Variants of a minibinder against 8-oxo-dGTP diphosphatase

The target is 8-oxo-dGTP diphosphatase from Alphaproteobacteria.

Target sequence: MEKNPTDVFVVAAALVDNQRGVLVQKRPKGKHMAGLWEFPGGKIEKGETPATALARELQEELNISVQVTDLEPVTFASEPLEGKNLLLLLYVCKCWSGEPESLENSELQWVMPDKLEELDMPPADGPLVDRLRKLL

Starting binder: SVMEEMKELKRRLEESKDIGEIKRLVRRIIEVIKENGKDVEVNLESDDPKDIELLVIDVAEVALMFLLILKNQ

Predicted complex (target, then binder):
């Protein structure tokens, strides 16, 4: 019986295309906060650095390949989650191989940075969007 | 300055081999971040070397991101 469950570390990427903006994906039905928009990413697994975890997730979810050296750390956000702490680590990536394609049947949308705030996103993503607007 | 302190904390965290020192450094890093307006918590209960290794990697990345936020204010 765990007294204090481990924190959840999630990595996420803002994939930036100069003409199309930032890639977001819609949370699938049946998941917590289904229908809200989010940045692609996932949980860090044991044995991974945050950057390697993100590269793996981008390959698995979007069928793209990124170099860990092209993942630029940007900011983080924290949110309580069912007795744990969710810590979300955001990276910007402007370079990848392949064209993003949801392998998990999530809706994808390219959104210009100044329009990101108009999306319905989870509360943790607000500070991320604020930072991205200043950076991009 | 906050930036100078955080840089030193991150450096010491990455170099330390002592679990007690690692936990003190992580606690101070979290305090500095909170004092500067960002809410963050991490779990410091485990003494398992594998958990400590991950804690160091993860918190060092958080510290780096915090420094980038400060630099661009």
């Amino acid at each position: 019986m765990e007294k204090n469950p481990t924190d959840v570390f999630v990595v996420a990427a803002a994939l930036v295309d100069n003409q199309r903006g930032v890639l977001v994906q819609k949370r699938p039905k049946g998941k917590h906060m289904a229908g809200l928009w989010e940045f692609p990413g996932g949980k860090i697994e044991k044995g991974e650095t945050p950057a390697t975890a993100l590269a793996r997730e981008l390959q698995e979810e979007l069928n793209i390949s990124v170099q860990v050296t092209d993942l630029e750390p940007v900011t983080f956000a924290s949110e309580p989650l069912e007795g744990k702490n969710l810590l979300l680590l955001l990276y910007v990536c402007k370079c990848w191989s392949g064209e993003p394609e949801s392998l998990e049947n999530s809706e994808l949308q390219w959104v210009m940075p100044d329009k990101l705030e108009e999306l319905d996103m989870p509360p943790a993503d607000g500070p991320l969007v604020d930072r991205l607007r200043k950076l991009l | 300055s906050v930036m100078e302190e955080m840089k030193e904390l991150k450096r010491r965290l990455e170099e330390s081999k002592d679990i007690g020192e690692i936990k003190r450094l992580v606690r101070r890093i979290i305090e500095v971040i909170k004092e500067n307006g960002k809410d963050v918590e991490v779990n410091l209960e485990s003494d398992d070397p594998k958990d400590i290794e991950l804690l160091v990697i993860d918190v060092a990345e958080v510290a780096l991101m915090f420094l980038l936020i400060l630099k661009n204010q």

All structures and binding effects here are predicted from computer-generated interfaces, not measured.

Problem: The starting binder is the first reference. A mutant swaps its Asn43 to Val and Val62 to Phe. Loop residue Asn43 makes a backbone hydrogen bond to target Asp7, and Val62, in helix 3, rests against target Phe76 and Leu87. Would dropping this mutant mean missing a better binder?

Solution: No, predicted binding falls sharply. No reliable pose emerges, and neither swap can be blamed alone.

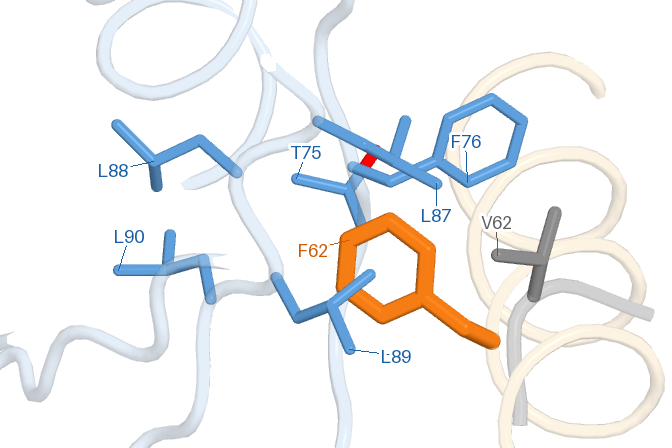
Val62 to Phe is overlaid on the reference pose near target Phe76 and Leu87, with the old side chain gray, the new one orange and target residues blue. The close-ups each come from a single predicted structure, whose polar contacts are dashed; the text follows the consensus of the predictions, so the two can differ.

Problem: Binder Glu61, in helix 3, touches target Pro50, Leu89 and Tyr91 and hydrogen-bonds to that tyrosine. In which direction does Glu61 to Tyr push binding?

Solution: Downward, in the prediction. The new contacts are uncertain, but a bulky ring may not fit where glutamate makes its hydrogen bond.

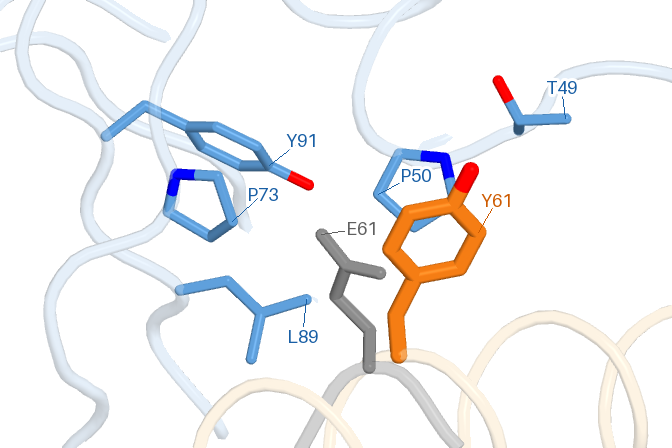
Glu61 to Tyr is shown with target Pro50, Leu89 and Tyr91.

Problem: Binder loop residue Val42 only grazes target Asp7, Phe9 and Asn85. How does Val42 to Asn compare with the reference?

Solution: It probably underperforms by a wide margin, and its placement is unresolved. Such faint contacts do not explain the loss, though valine's branched, nonpolar side chain may help shape the loop.

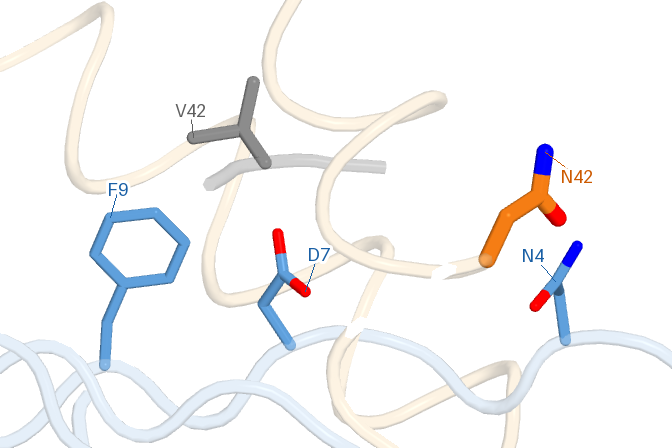
Val42 to Asn is overlaid on the reference pose near target Asp7 and Phe9.

Problem: A mutant combines Val42 to Phe, at that light loop contact, with Glu61 to Lys, replacing the hydrogen-bond partner of target Tyr91. Is it expected to keep, gain or lose binding?

Solution: It is likely to lose a great deal. No dependable pose shows why; loop bulk, the reversed charge or both could be responsible.

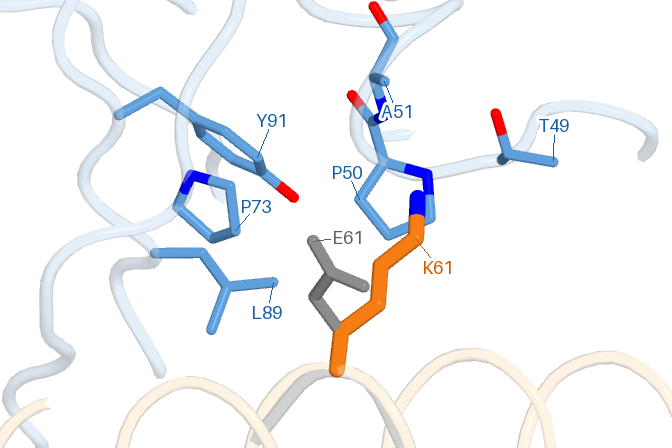
Glu61 to Lys is overlaid on the reference pose near target Pro50 and Tyr91.

Problem: Would swapping Val42 to Pro, where the loop brushes target Asp7, Phe9 and Asn85, give a stronger or weaker binder?

Solution: Much weaker, by prediction, with no settled pose. Proline restricts the backbone and lacks an amide hydrogen, so it may distort the loop beside binder Asn43.

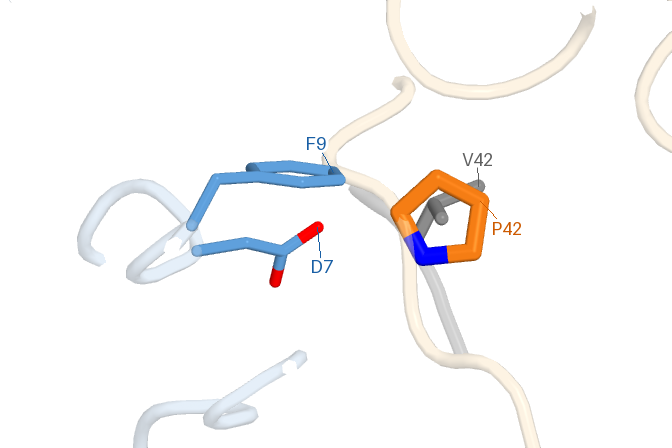
Val42 to Pro is overlaid on the reference pose near target Asp7 and Phe9.

Problem: In helix 3, binder Leu64 touches target Pro73, while Met65 lies across target Pro73 through Phe76, Leu89 and Tyr91. Would skipping a mutant with Leu64 to Gln and Met65 to Tyr mean missing a better binder?

Solution: No, computed binding drops steeply, and the arrangement is unclear. Glutamine may weaken a nonpolar contact, and rigid tyrosine may fit less well than flexible methionine, but their effects are not separated.

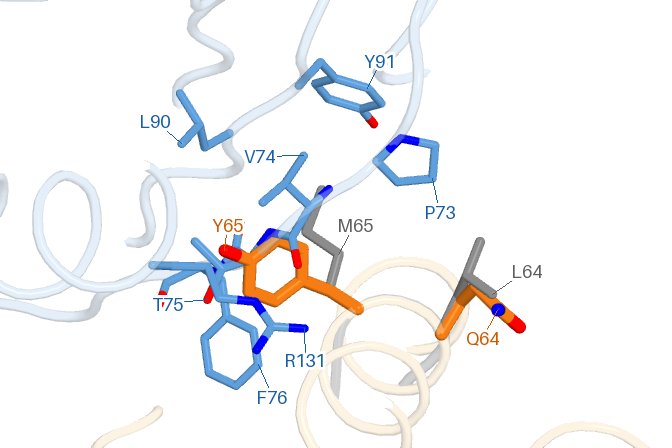
Leu64 to Gln and Met65 to Tyr are overlaid on the reference pose near target Pro73, Phe76 and Tyr91.

Problem: Binder loop residue Lys38 leans on target Phe76 and hydrogen-bonds to its backbone, while Val42 skims the target. Which way do Lys38 to Met and Val42 to Lys together move binding?

Solution: Predicted binding goes down, without a trustworthy pose. Methionine cannot donate lysine's side-chain hydrogen bond, and a charge may suit position 42 poorly; either could matter.

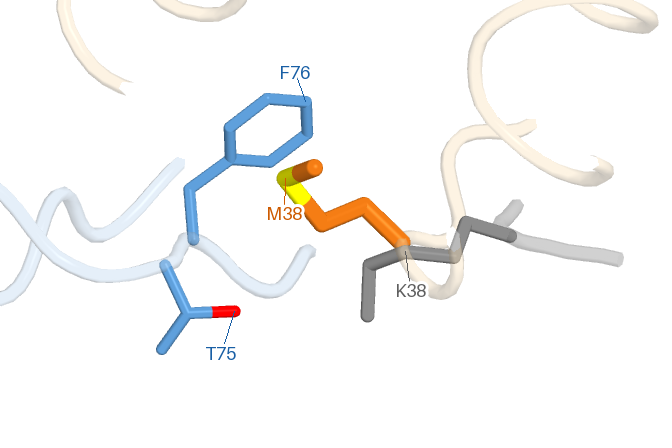
Lys38 to Met is shown with target Thr75 and Phe76.

Problem: Binder loop residue Val40 sits against target Phe76 and Ser78. Evaluate Val40 to Tyr against the reference.

Solution: It probably underperforms. Its contacts cannot be assigned, but tyrosine may be too large to let the loop lie close to the target strand.

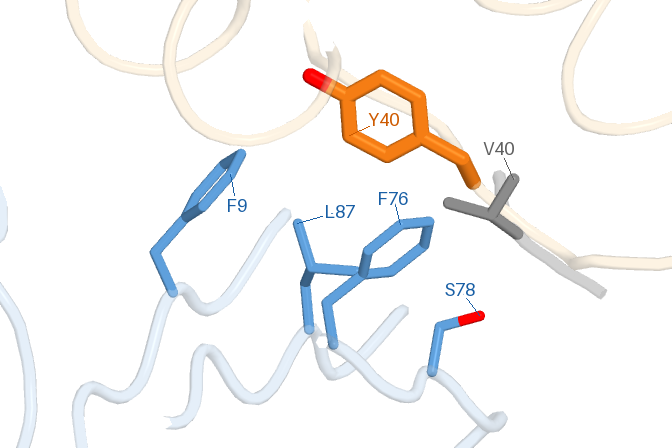
Val40 to Tyr is shown with target Phe76, Ser78 and Leu87.

Problem: Binder Lys38 and Val62 both touch target Phe76, and Val62 also reaches target Leu87. Should Lys38 to Ile with Val62 to Ala keep, gain or lose binding?

Solution: A large loss is likely, and no convincing pose appears. The pair may sacrifice a hydrogen bond and leave a gap beside target Phe76, with each swap's share unknown.

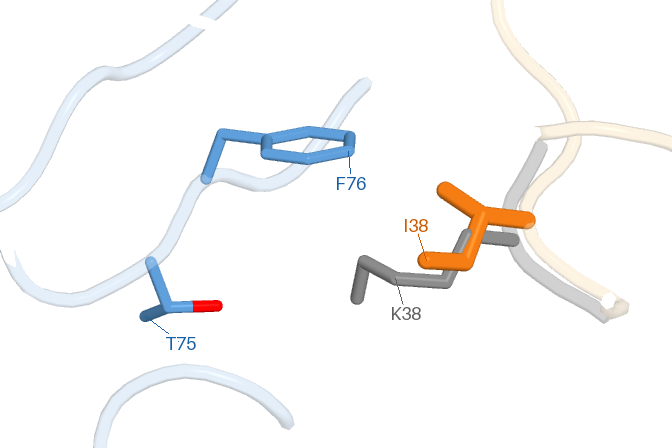
Lys38 to Ile is overlaid on the reference pose near target Thr75 and Phe76.

Problem: Binder loop residue Glu41 lightly brushes target Asp7, Ser78 and Asn85, and Lys50, in helix 3, has no lasting target contact. Would Glu41 to Leu with Lys50 to Glu make the binder stronger or weaker?

Solution: Far stronger, as modelled, and both swaps enter the new reference. Binder Leu41 makes a backbone hydrogen bond to target Ser78 and nestles against target Glu79, Pro80 and Asn85. Binder Glu50 forms a salt bridge with target Lys46, while binder Val42 and Leu54 settle onto target Phe9. Closer loop packing and complementary charge plausibly help, though neither swap is tested alone.

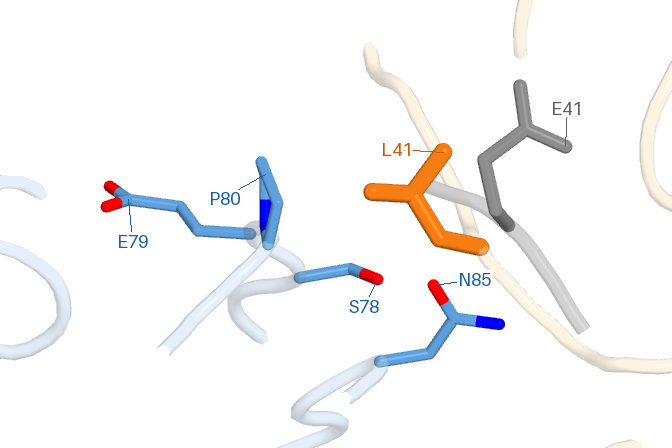
Glu41 to Leu is shown with target Ser78, Glu79, Pro80 and Asn85.

Problem: Binder Val42 now rests on target Phe9, and Asn43 hydrogen-bonds to target Pro5 and Asp7. Would leaving out a mutant with Val42 to Asn and Asn43 to Lys forfeit a better binder?

Solution: No, expected binding declines greatly, with no clear pose. This echoes Val42 to Asn alone, so the lysine's contribution is unknown.

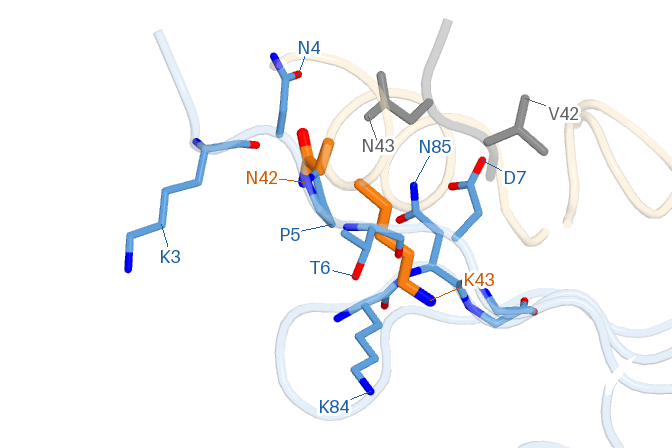
Val42 to Asn and Asn43 to Lys are overlaid on the reference pose near target Pro5 and Asp7.

Problem: Binder Val62 still contacts target Phe76 and Leu87. In which direction does Val62 to Tyr push binding?

Solution: Steeply downward, by prediction, leaving the pose uncertain. Mutants carrying phenylalanine or alanine here also fare badly, which suggests a valine-sized space, although both include another swap.

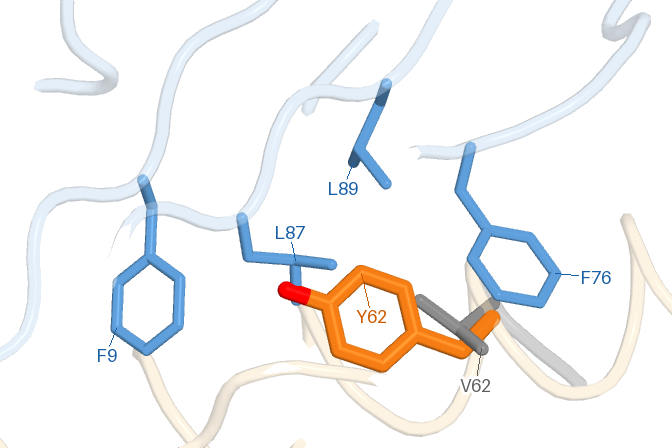
Val62 to Tyr is overlaid on the reference pose near target Phe76 and Leu87.

Problem: Binder Ile33, in helix 2, touches target Phe76, and Leu54, in helix 3, touches target Phe9. How does Ile33 to Val with Leu54 to Glu compare with the reference?

Solution: It probably falls far short. Val33 keeps its contact, but Glu54 leaves target Phe9 to touch target Lys46 and hydrogen-bond to the backbone of target Gly47. Binder Val42, Ile57 and Ile69 gain contacts, yet binder Val40 loses target Phe76, and Leu41 loses its bond to target Ser78 and its packing against target Glu79. Putting a charge at a nonpolar contact may shift the interface, though the valine could contribute.

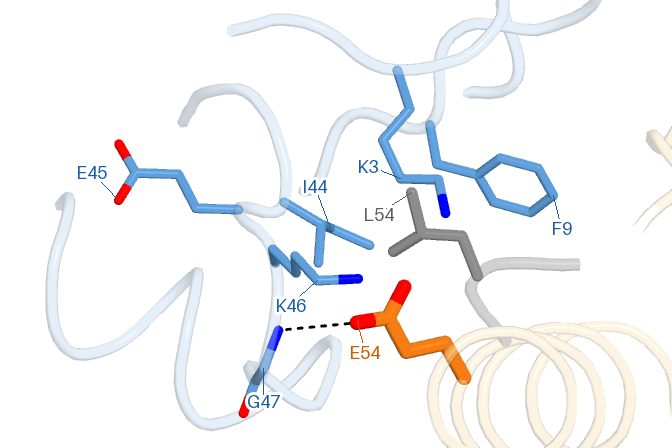
Leu54 to Glu is shown with target Phe9, Lys46 and Gly47.

Problem: Binder Asp58, in helix 3, lies against target Phe9. Is Asp58 to Val expected to keep, gain or lose binding?

Solution: It is likely to gain, and the swap joins the reference. Val58 touches both target Phe9 and Leu87. Binder Asn43 adds a hydrogen bond to the backbone of target Asn4, while Val42 slips off target Phe9. Valine probably suits this nonpolar patch because it avoids the cost of stripping water from a charged group.

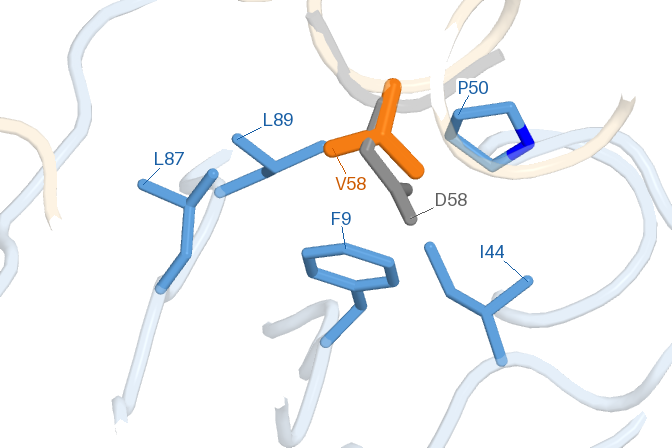
Asp58 to Val is shown with target Phe9, Leu87 and Leu89.

Problem: Binder Ile57, in helix 3, rests on target Pro50. Would Ile57 to His give a stronger or weaker binder?

Solution: Neither; predicted binding is comparable, and the reference stays. Histidine touches target Thr49 instead, perhaps an even trade.

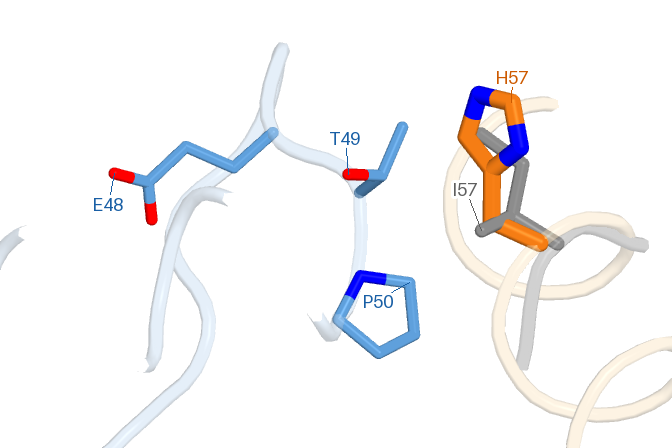
Ile57 to His is shown with target Thr49 and Pro50.

Problem: Binder loop residue Asp39 only skims target Phe76 and Ser78. Would dropping Asp39 to Phe mean missing a better binder?

Solution: No, it is predicted to bind about the same and is not carried forward. The ring makes equally faint contact, so it probably buries little extra surface.

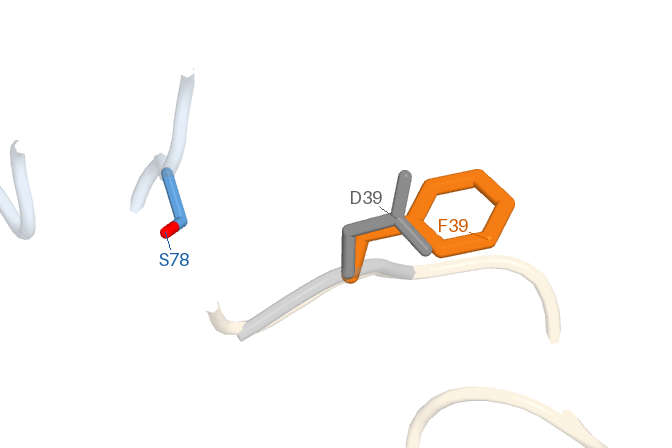
Asp39 to Phe is shown with target Ser78.

The best design overall carries Glu41 to Leu, Lys50 to Glu and Asp58 to Val, and is predicted to bind far better than the start.

Final binder: SVMEEMKELKRRLEESKDIGEIKRLVRRIIEVIKENGKDVLVNLESDDPEDIELLVIVVAEVALMFLLILKNQ

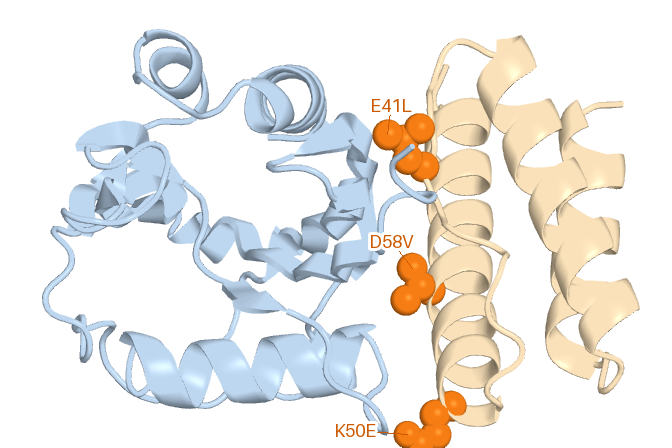
The final complex shows the target in pale blue and the binder in pale orange, with side chains that differ from the start as orange spheres.

The predictions favor nonpolar side chains of modest size over the target's strand residues Phe9, Phe76, Leu87 and Leu89. Binder Leu54, Val58, Val62 and Met65 supply these from helix 3, joined by Ile33 and Val40. Around them, the favored design has Glu61 hydrogen-bonded to target Tyr91, and acidic Asp48, Glu50 and Asp51 paired with target Lys46. Its loop keeps Val42 between Leu41 and Asn43, whose backbones bond to target Ser78 and Asp7 respectively.

Binder positions 39 and 57 each tolerate the one swap tried. The predictions disfavor tyrosine at 40, 61 or 62 and asparagine or proline at 42. On the weaker evidence of paired swaps, they also argue against a charge at 54 and against replacing binder Lys38, Asn43, Leu64 or Met65.